Student: The target is phosphoglycerate mutase from Planctomycetia: MPEHLILIRSAATDYDVQGRIRGTLDIPLCAAGIAEAERIGAGLAGRGIDAVHAAASACAVETGRIVAAACGLPLQRIARLRNLDQGLWQGMLIEDIRRKQPRLHRQWQDNPWSVAAPEGELVEEACERVAAALEKLVRRHPSGRVALVVPTPLDRIVAWLVAGAPLGDLWGIDPDRHNPVEIPIAAQWRAATRRRRAQAL

The starting binder is this miniprotein: MLSKEDKQNYKLIKKVAKKLKKYIKKKKYDKFEKTLQELMDFLKDFGDGLFSEETLEKLQEELQELYDKHYDKRKKDKDDDDDD

Predicted complex (target, then binder):
């Protein structure tokens, strides 16, 4: 298994700037997002990155293409790694949800495990399929430093699965979270497996 | 004409409407009613902010037609079970 996972949150789209929920919608990077991806790629260039993978989302693939090019690597897409399906919330302003459904907004803010968007998936459901994709990813890399590009809030789910980092407030991007984040996955994988099994029970 | 964002929301609602048609065909009547209730509640809370009144009326008319078809099919299945 790789020694390190370099977890990269996909760069900004217009929806992120507007405070809109992207979920599984394919929204391209905005100009600021392209510049952000270029800075991430420049920061990783020459640092011994062995592979660059991306989730299937347009913003993740675009971010991953820029990062992989800066590292001199091909981009490897993970077709079954999809963002959290946020159902009918997708495309909506977060502020409109807060105003029109304040109790539901607070419930998801405080405990995202407890509720899903209408026609969306529970975080627990996403964790099950993401864990399976991560197991396959780690088996493909017997050693090294592997970059994985995922959109928000899938980045929070991956961090929880791999490192036990709390999900936090999933409404929008957390500006205090670092991007990218280097996770010593070889040291933490057994504990991550126990956390996933305990949550499912 | 719908904005880019309104077109995205419209597509999502049409996907749910397609699921409702599938639930009628598959006789998933409880899933139909639960899903329709979720969609109607969503349109009640957000519809006027997402769509013109004309578009919202068309969506509501489509959902009413699906409900009527569901009701007739569920009633027929219940009558056939009771008679047989």
């Amino acid at each position: 298994m790789p020694e390190h996972l370099i977890l990269i949150r996909s760069a900004a789209t217009d929806y992120d700037v507007q405070g809109r929920i992207r979920g599984t919608l394919d929204i391209p990077l905005c100009a600021a997002g392209i510049a952000e991806a270029e800075r991430i790629g420049a920061g990783l260039a020459g640092r011994g990155i062995d592979a660059v993978h991306a989730a299937a989302s347009a913003c993740a693939v675009e971010t991953g293409r820029i990062v992989a090019a800066a590292c001199g690597l091909p981009l490897q897409r993970i077709a079954r790694l999809r963002n959290l399906d946020q159902g009918l919330w997708q495309g909506m302003l977060i502020e409109d949800i807060r105003r029109k459904q304040p109790r539901l907004h607070r419930q998801w803010q405080d405990n995202p495990w407890s509720v899903a968007a209408p026609e969306g998936e529970l975080v627990e459901e996403a964790c099950e399929r993401v864990a399976a994709a991560l197991e396959k990813l780690v088996r493909r890399h017997p050693s090294g430093r592997v970059a994985l590009v995922v959109p928000t809030p899938l980045d929070r789910i991956v961090a929880w699965l791999v490192a036990g980092a709390p999900l936090g407030d999933l409404w929008g991007i957390d500006p205090d979270r670092h991007n990218p984040v280097e996770i010593p996955i070889a040291a933490q994988w057994r504990a991550a497996t126990r956390r996933r099994r305990a949550q499912a029970l | 004409m719908l904005s880019k964002e309104d077109k995205q929301n419209y597509k999502l609602i049409k996907k749910v409407a397609k699921k409702l048609k599938k639930y009628i065909k598959k006789k998933k009547y409880d899933k139909f009613e639960k899903t329709l209730q979720e969609l109607m509640d969503f349109l009640k809370d957000f519809g006027d902010g997402l769509f013109s009144e004309e578009t919202l009326e068309k969506l509501q008319e489509e959902l009413q037609e699906l409900y009527d078809k569901h009701y007739d099919k569920r009633k027929k299945d219940k009558d056939d079970d009771d008679d047989d």

How does it sit?

Tutor: Every structure and binding outcome here is a computed prediction, not a measurement. On the binder's first helix, Glu5 lies against target Tyr15 and Arg20, Gln8 against Leu25, and Leu12 against Gln90, while Val16 and Lys19 meet Glu119. On its second helix, Glu38 rests on target Pro118, Phe42 covers Leu88 and Met92, and Asp45 and Phe46 reach the helix carrying Lys100 and Gln101. Each variant is compared with the reference, the best design so far.

Student: Take L12F with E38K. Binder Leu12 touches target Gln90, and Glu38 sits by Pro118, near the like charge of Glu119. Should this variant bind worse than the reference?

Tutor: Yes, far worse in the prediction, with no reliable placement on the target. Phenylalanine may be too bulky, or lysine may fit poorly despite its attractive charge; the pair cannot tell us which.

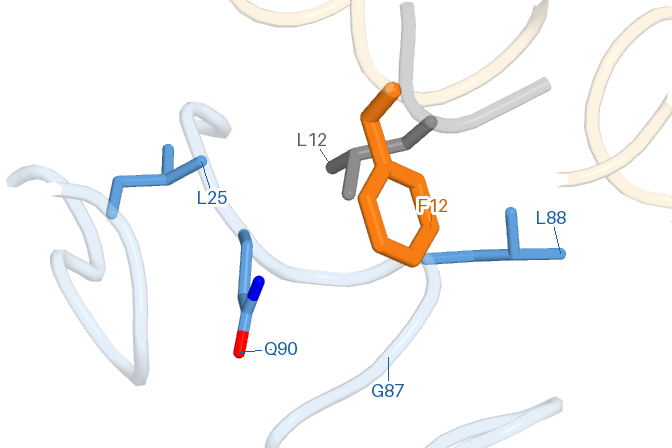
L12F near target Leu25, Gly87, Leu88 and Gln90, with the old side chain gray, the new one orange and target residues blue. Here and below, any dashes link polar atoms that lie close in one sampled model; the text follows the consensus of the predictions, so the two can differ.

Student: Binder Ile13 only grazes target Leu88. Will the target be bound less tightly after I13W?

Tutor: Yes, much less tightly, the prediction says. No dependable binding arrangement emerges. Tryptophan's large ring probably lacks room here, or disturbs the binder's own packing.

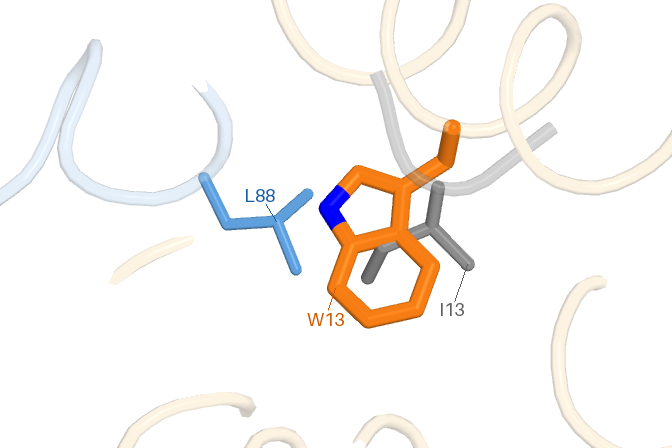
I13W beside target Leu88.

Student: Binder Gln8 lies against target Leu25, and Thr35 just brushes Glu119. Is the effect of Q8E with T35R on affinity positive, negative or null?

Tutor: Strongly negative, as modelled, and the binder's position becomes uncertain. A charge beside a leucine could be costly, and so could a long arginine replacing a small residue.

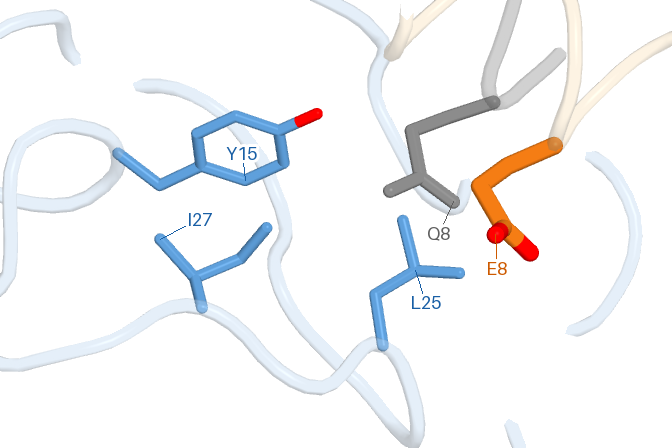
Q8E near target Tyr15, Leu25 and Ile27.

Student: Binder Leu39 skims target Leu88, while Phe46 nestles among Met92, Ile97, Lys100 and Gln101. Should L39Y with F46Y bind worse?

Tutor: Yes, it is expected to be far worse, with no trustworthy pose. Position 39 gains a whole ring and position 46 only a hydroxyl, but this variant does not separate their effects.

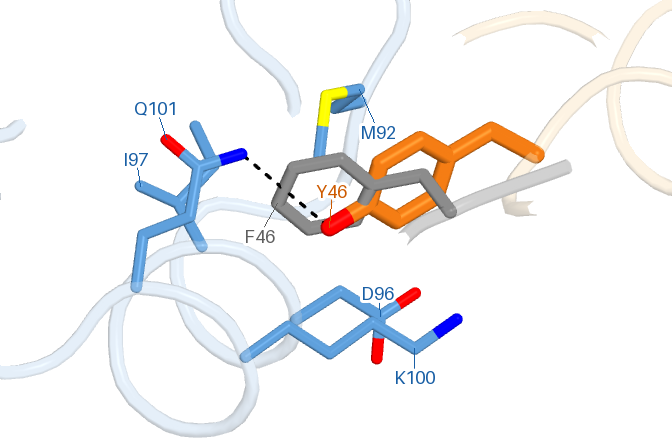
F46Y among target Met92, Asp96, Ile97, Lys100 and Gln101.

Student: Does the hold weaken after Q8V with F46D, changing the glutamine on target Leu25 and that same phenylalanine?

Tutor: Yes, the predicted hold is far weaker, and the binder finds no clear position. Swapping a ring for a short acid plausibly uncovers target Met92 and Ile97, though valine may contribute too.

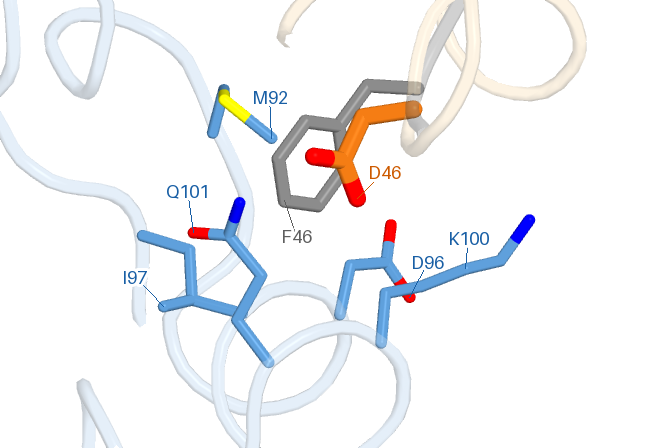
F46D, laid onto the earlier design's pose, near target Met92, Ile97, Lys100 and Gln101.

Student: Binder Glu5 rests against target Tyr15 and Arg20. What sign has the effect of E5N together with T35R, at the edge of Glu119?

Tutor: Negative, and large in the prediction, again without a convincing complex. Both variants with Arg35 fare badly, which casts suspicion on it without isolating it.

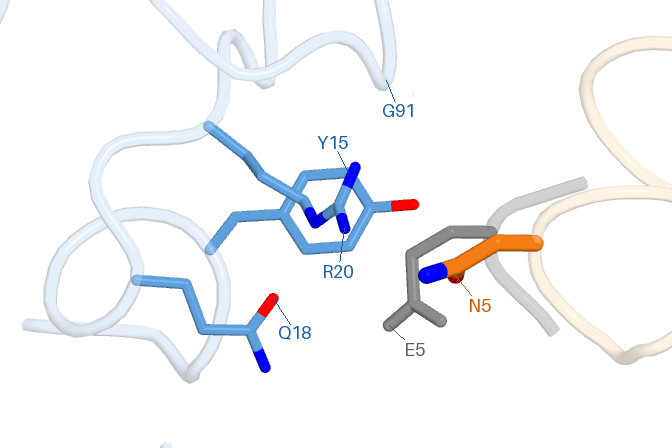
E5N, laid onto the earlier design's pose, near target Tyr15, Gln18, Arg20 and Gly91.

Student: Should E5D alone, shortening that acid beside target Tyr15 and Arg20, bind worse?

Tutor: No, predicted binding is about the same, so the reference stays. Asp5 keeps no lasting hold on the target, while binder Asn9 gains a hydrogen bond to the backbone of target Leu88. The Glu5 contacts seem dispensable, or are compensated.

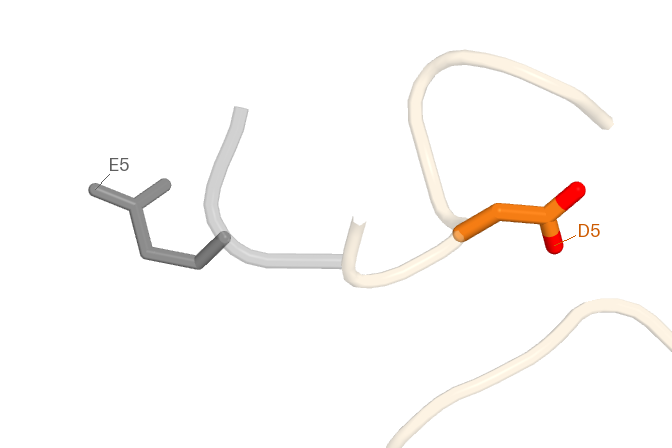
E5D, with the old binder laid onto the new pose and no target residue close enough to draw.

Student: Binder Asp45 hydrogen-bonds to target Gln101 and the backbone of Lys100. Is binding less tight after D45I?

Tutor: No, it is predicted to be tighter, and this becomes the reference. Ile45 gives up both hydrogen bonds and leans against the same two residues. Lysine and glutamine have nonpolar stems beneath their polar tips, and covering them probably pays better than bonds that water can also supply.

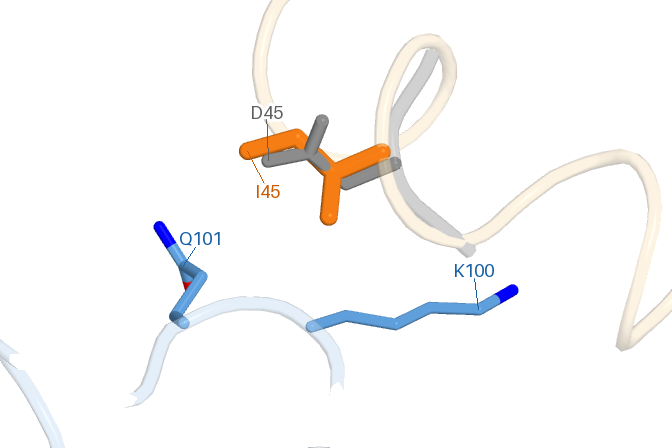
D45I beside target Lys100 and Gln101.

Student: Now E5R with N9Y. Binder Glu5 touches target Tyr15 and Arg20, and Asn9 lightly meets Gln90, Gly91 and Met92. Positive, negative or null?

Tutor: The computed effect is strongly negative. Tyr9 lies on target Gly91 and Met92 and hydrogen-bonds to their backbone and to Arg20. However, Arg5 brings positive charge against Arg20, and binder Asp48 loses a salt bridge with target Lys100. Those costs may outweigh the new bonds.

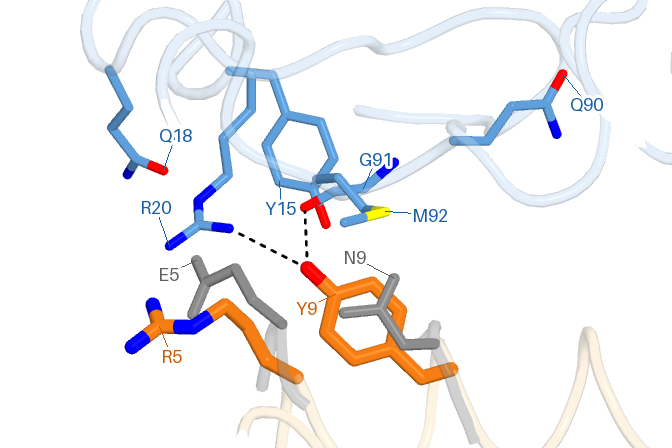
N9Y and E5R near target Tyr15, Arg20, Gln90, Gly91 and Met92.

Student: Binder Lys19 forms a salt bridge with target Glu119, and Phe46 covers the patch around Met92 and Ile97. Should K19L with F46M bind worse?

Tutor: Yes, far worse by prediction, with no settled pose. Leucine cannot pair with an acid, and methionine lacks the ring's flat, rigid face; either loss could matter.

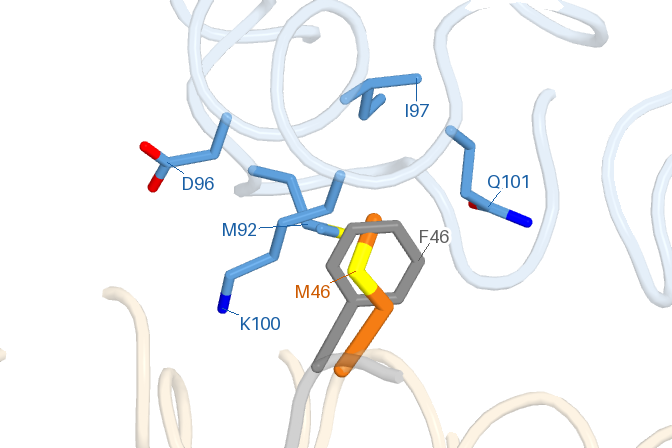
F46M among target Met92, Asp96, Ile97, Lys100 and Gln101.

Student: Is the target held less tightly after L39Y alone, where the leucine skims target Leu88?

Tutor: Yes, far less tightly in the model, which cannot place the binder reliably. Tyrosine is probably too large for this spot, and that could suffice to explain the earlier L39Y with F46Y result.

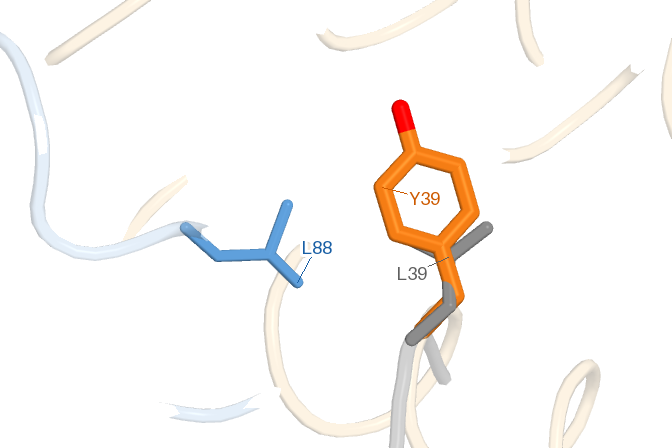
L39Y beside target Leu88.

Student: What is the effect of T35S with F46Y? Binder Thr35 brushes target Glu119, and Phe46 contacts Met92, Ile97, Lys100 and Gln101.

Tutor: Positive, as predicted, and both mutations enter the reference. Ser35 hydrogen-bonds to Glu119. Tyr46 keeps the ring's contacts and adds a hydrogen bond to Gln101. Each seems to supply a well-placed hydroxyl with little change in size, though they share the credit.

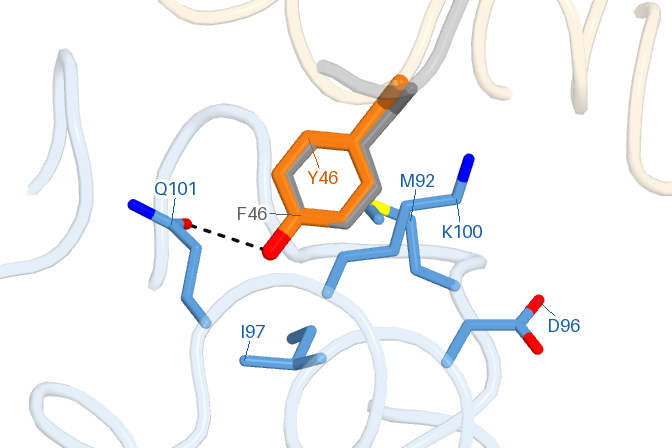
F46Y among target Met92, Asp96, Ile97, Lys100 and Gln101.

Student: Binder Gln8 meets target Leu25. Glu38, against Pro118, now hydrogen-bonds to the backbone of Glu119, still near its charge. Should Q8I with E38H bind worse?

Tutor: No, it should bind better according to the model, and both are carried forward. Ile8 gives Leu25 a nonpolar partner. His38 lies against Pro118 and Glu119, keeps the backbone bond and adds one to the Glu119 side chain, with the repulsion gone. Binder Leu39 also settles onto target Leu88, while Glu5 leaves Tyr15. Either mutation could drive the gain.

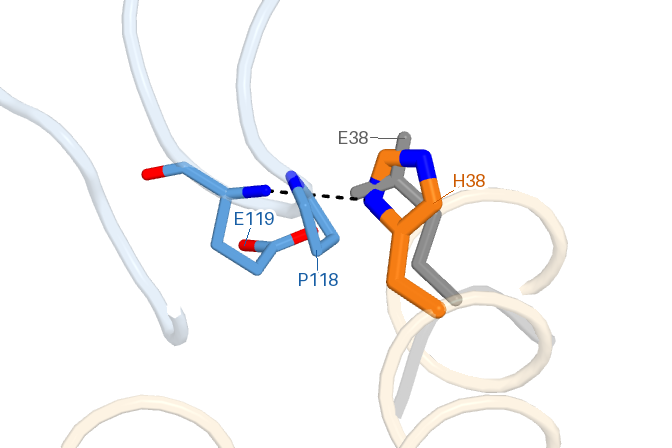
E38H beside target Pro118 and Glu119.

Student: Binder Ser3, in a loop, makes no regular target contact, and Leu39 now rests on Leu88. Is binding less tight after S3T with L39A?

Tutor: No, about equally tight in the prediction, and neither is kept. Thr3 stays clear and Ala39 hardly reaches Leu88, but binder Ile13 now lies against that leucine, perhaps compensating.

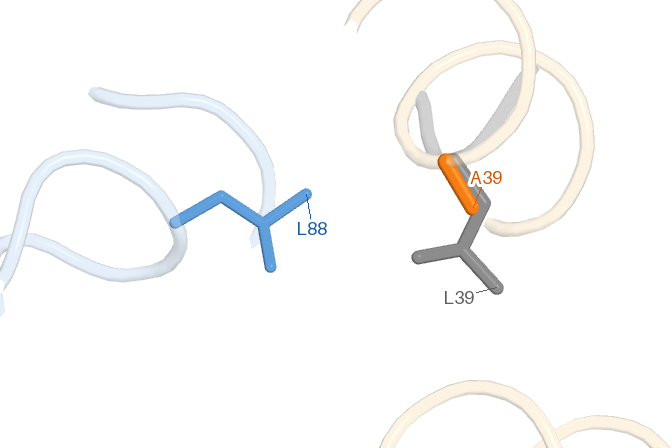
L39A beside target Leu88.

Student: Neither binder Lys11 nor His70 has a persistent target contact. Is K11N with H70M positive, negative or null?

Tutor: Essentially null, as computed, so the reference stands. Both new residues also stay off the target, which likely explains it.

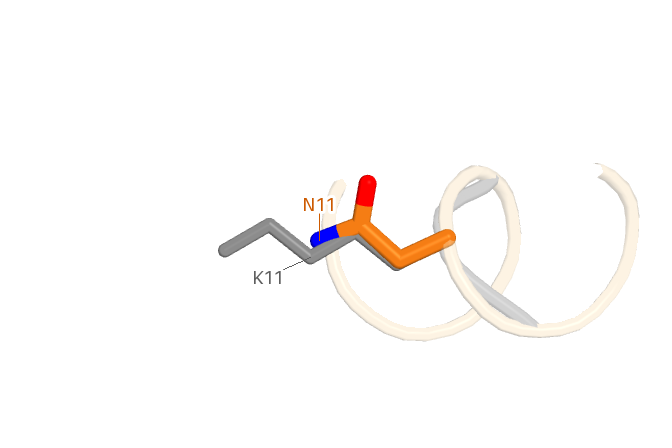
K11N, with no target residue close enough to draw.

Student: Should K19Q with L39A bind worse, given that binder Lys19 pairs with target Glu119 and Leu39 rests on Leu88?

Tutor: Yes, predicted binding is worse. Gln19 loses hold of Glu119, and Ala39 only grazes Leu88. Since L39A was tolerated in another pairing, the missing salt bridge is the likelier cause.

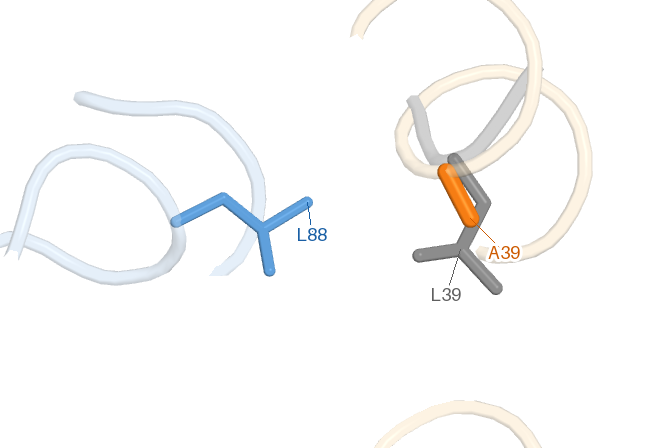
L39A next to target Leu88.

Student: Is the target bound less tightly after S3T alone, at that loop serine away from the interface?

Tutor: No, the expected affinity is about unchanged, and the reference stays. Thr3 remains off the target; binder Glu5 regains target Tyr15 without evident benefit.

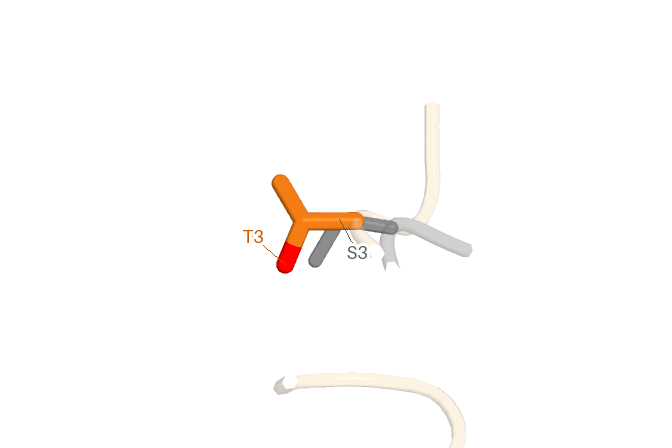
S3T, with no target residue close enough to draw.

Student: Which design is best overall?

Tutor: The one with Q8I, T35S, E38H, D45I and F46Y, predicted to bind far better than the start and with a confidently modelled interface: MLSKEDKINYKLIKKVAKKLKKYIKKKKYDKFEKSLQHLMDFLKIYGDGLFSEETLEKLQEELQELYDKHYDKRKKDKDDDDDD

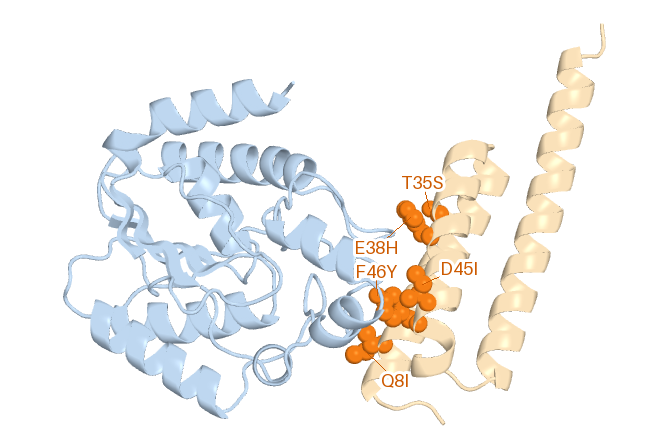
The final complex, with the target pale blue, the binder pale orange and side chains that differ from the start as orange spheres.

Student: What does this target want from a binder?

Tutor: The predictions favor nonpolar cover along both helices: Ile8 on target Leu25, Leu12 on Gln90, Phe42 on Leu88 and Met92, and Ile45 on Lys100 and Gln101. At binder position 46 they favor an aromatic ring over target Met92 and Ile97, with tyrosine also bonding to Gln101. Around target Glu119 they favor the binder's positive Lys19 and the hydrogen-bond donors Ser35 and His38, with Val16 alongside. Of these choices, only Ile45 has a gain shown in isolation.

They disfavor tryptophan at binder position 13 and tyrosine at 39, both near target Leu88. Less certainly, since these mutations came in pairs, they argue against losing the charge at 19 or the ring at 46, and against arginine at 35 or at 5, where it faces target Arg20.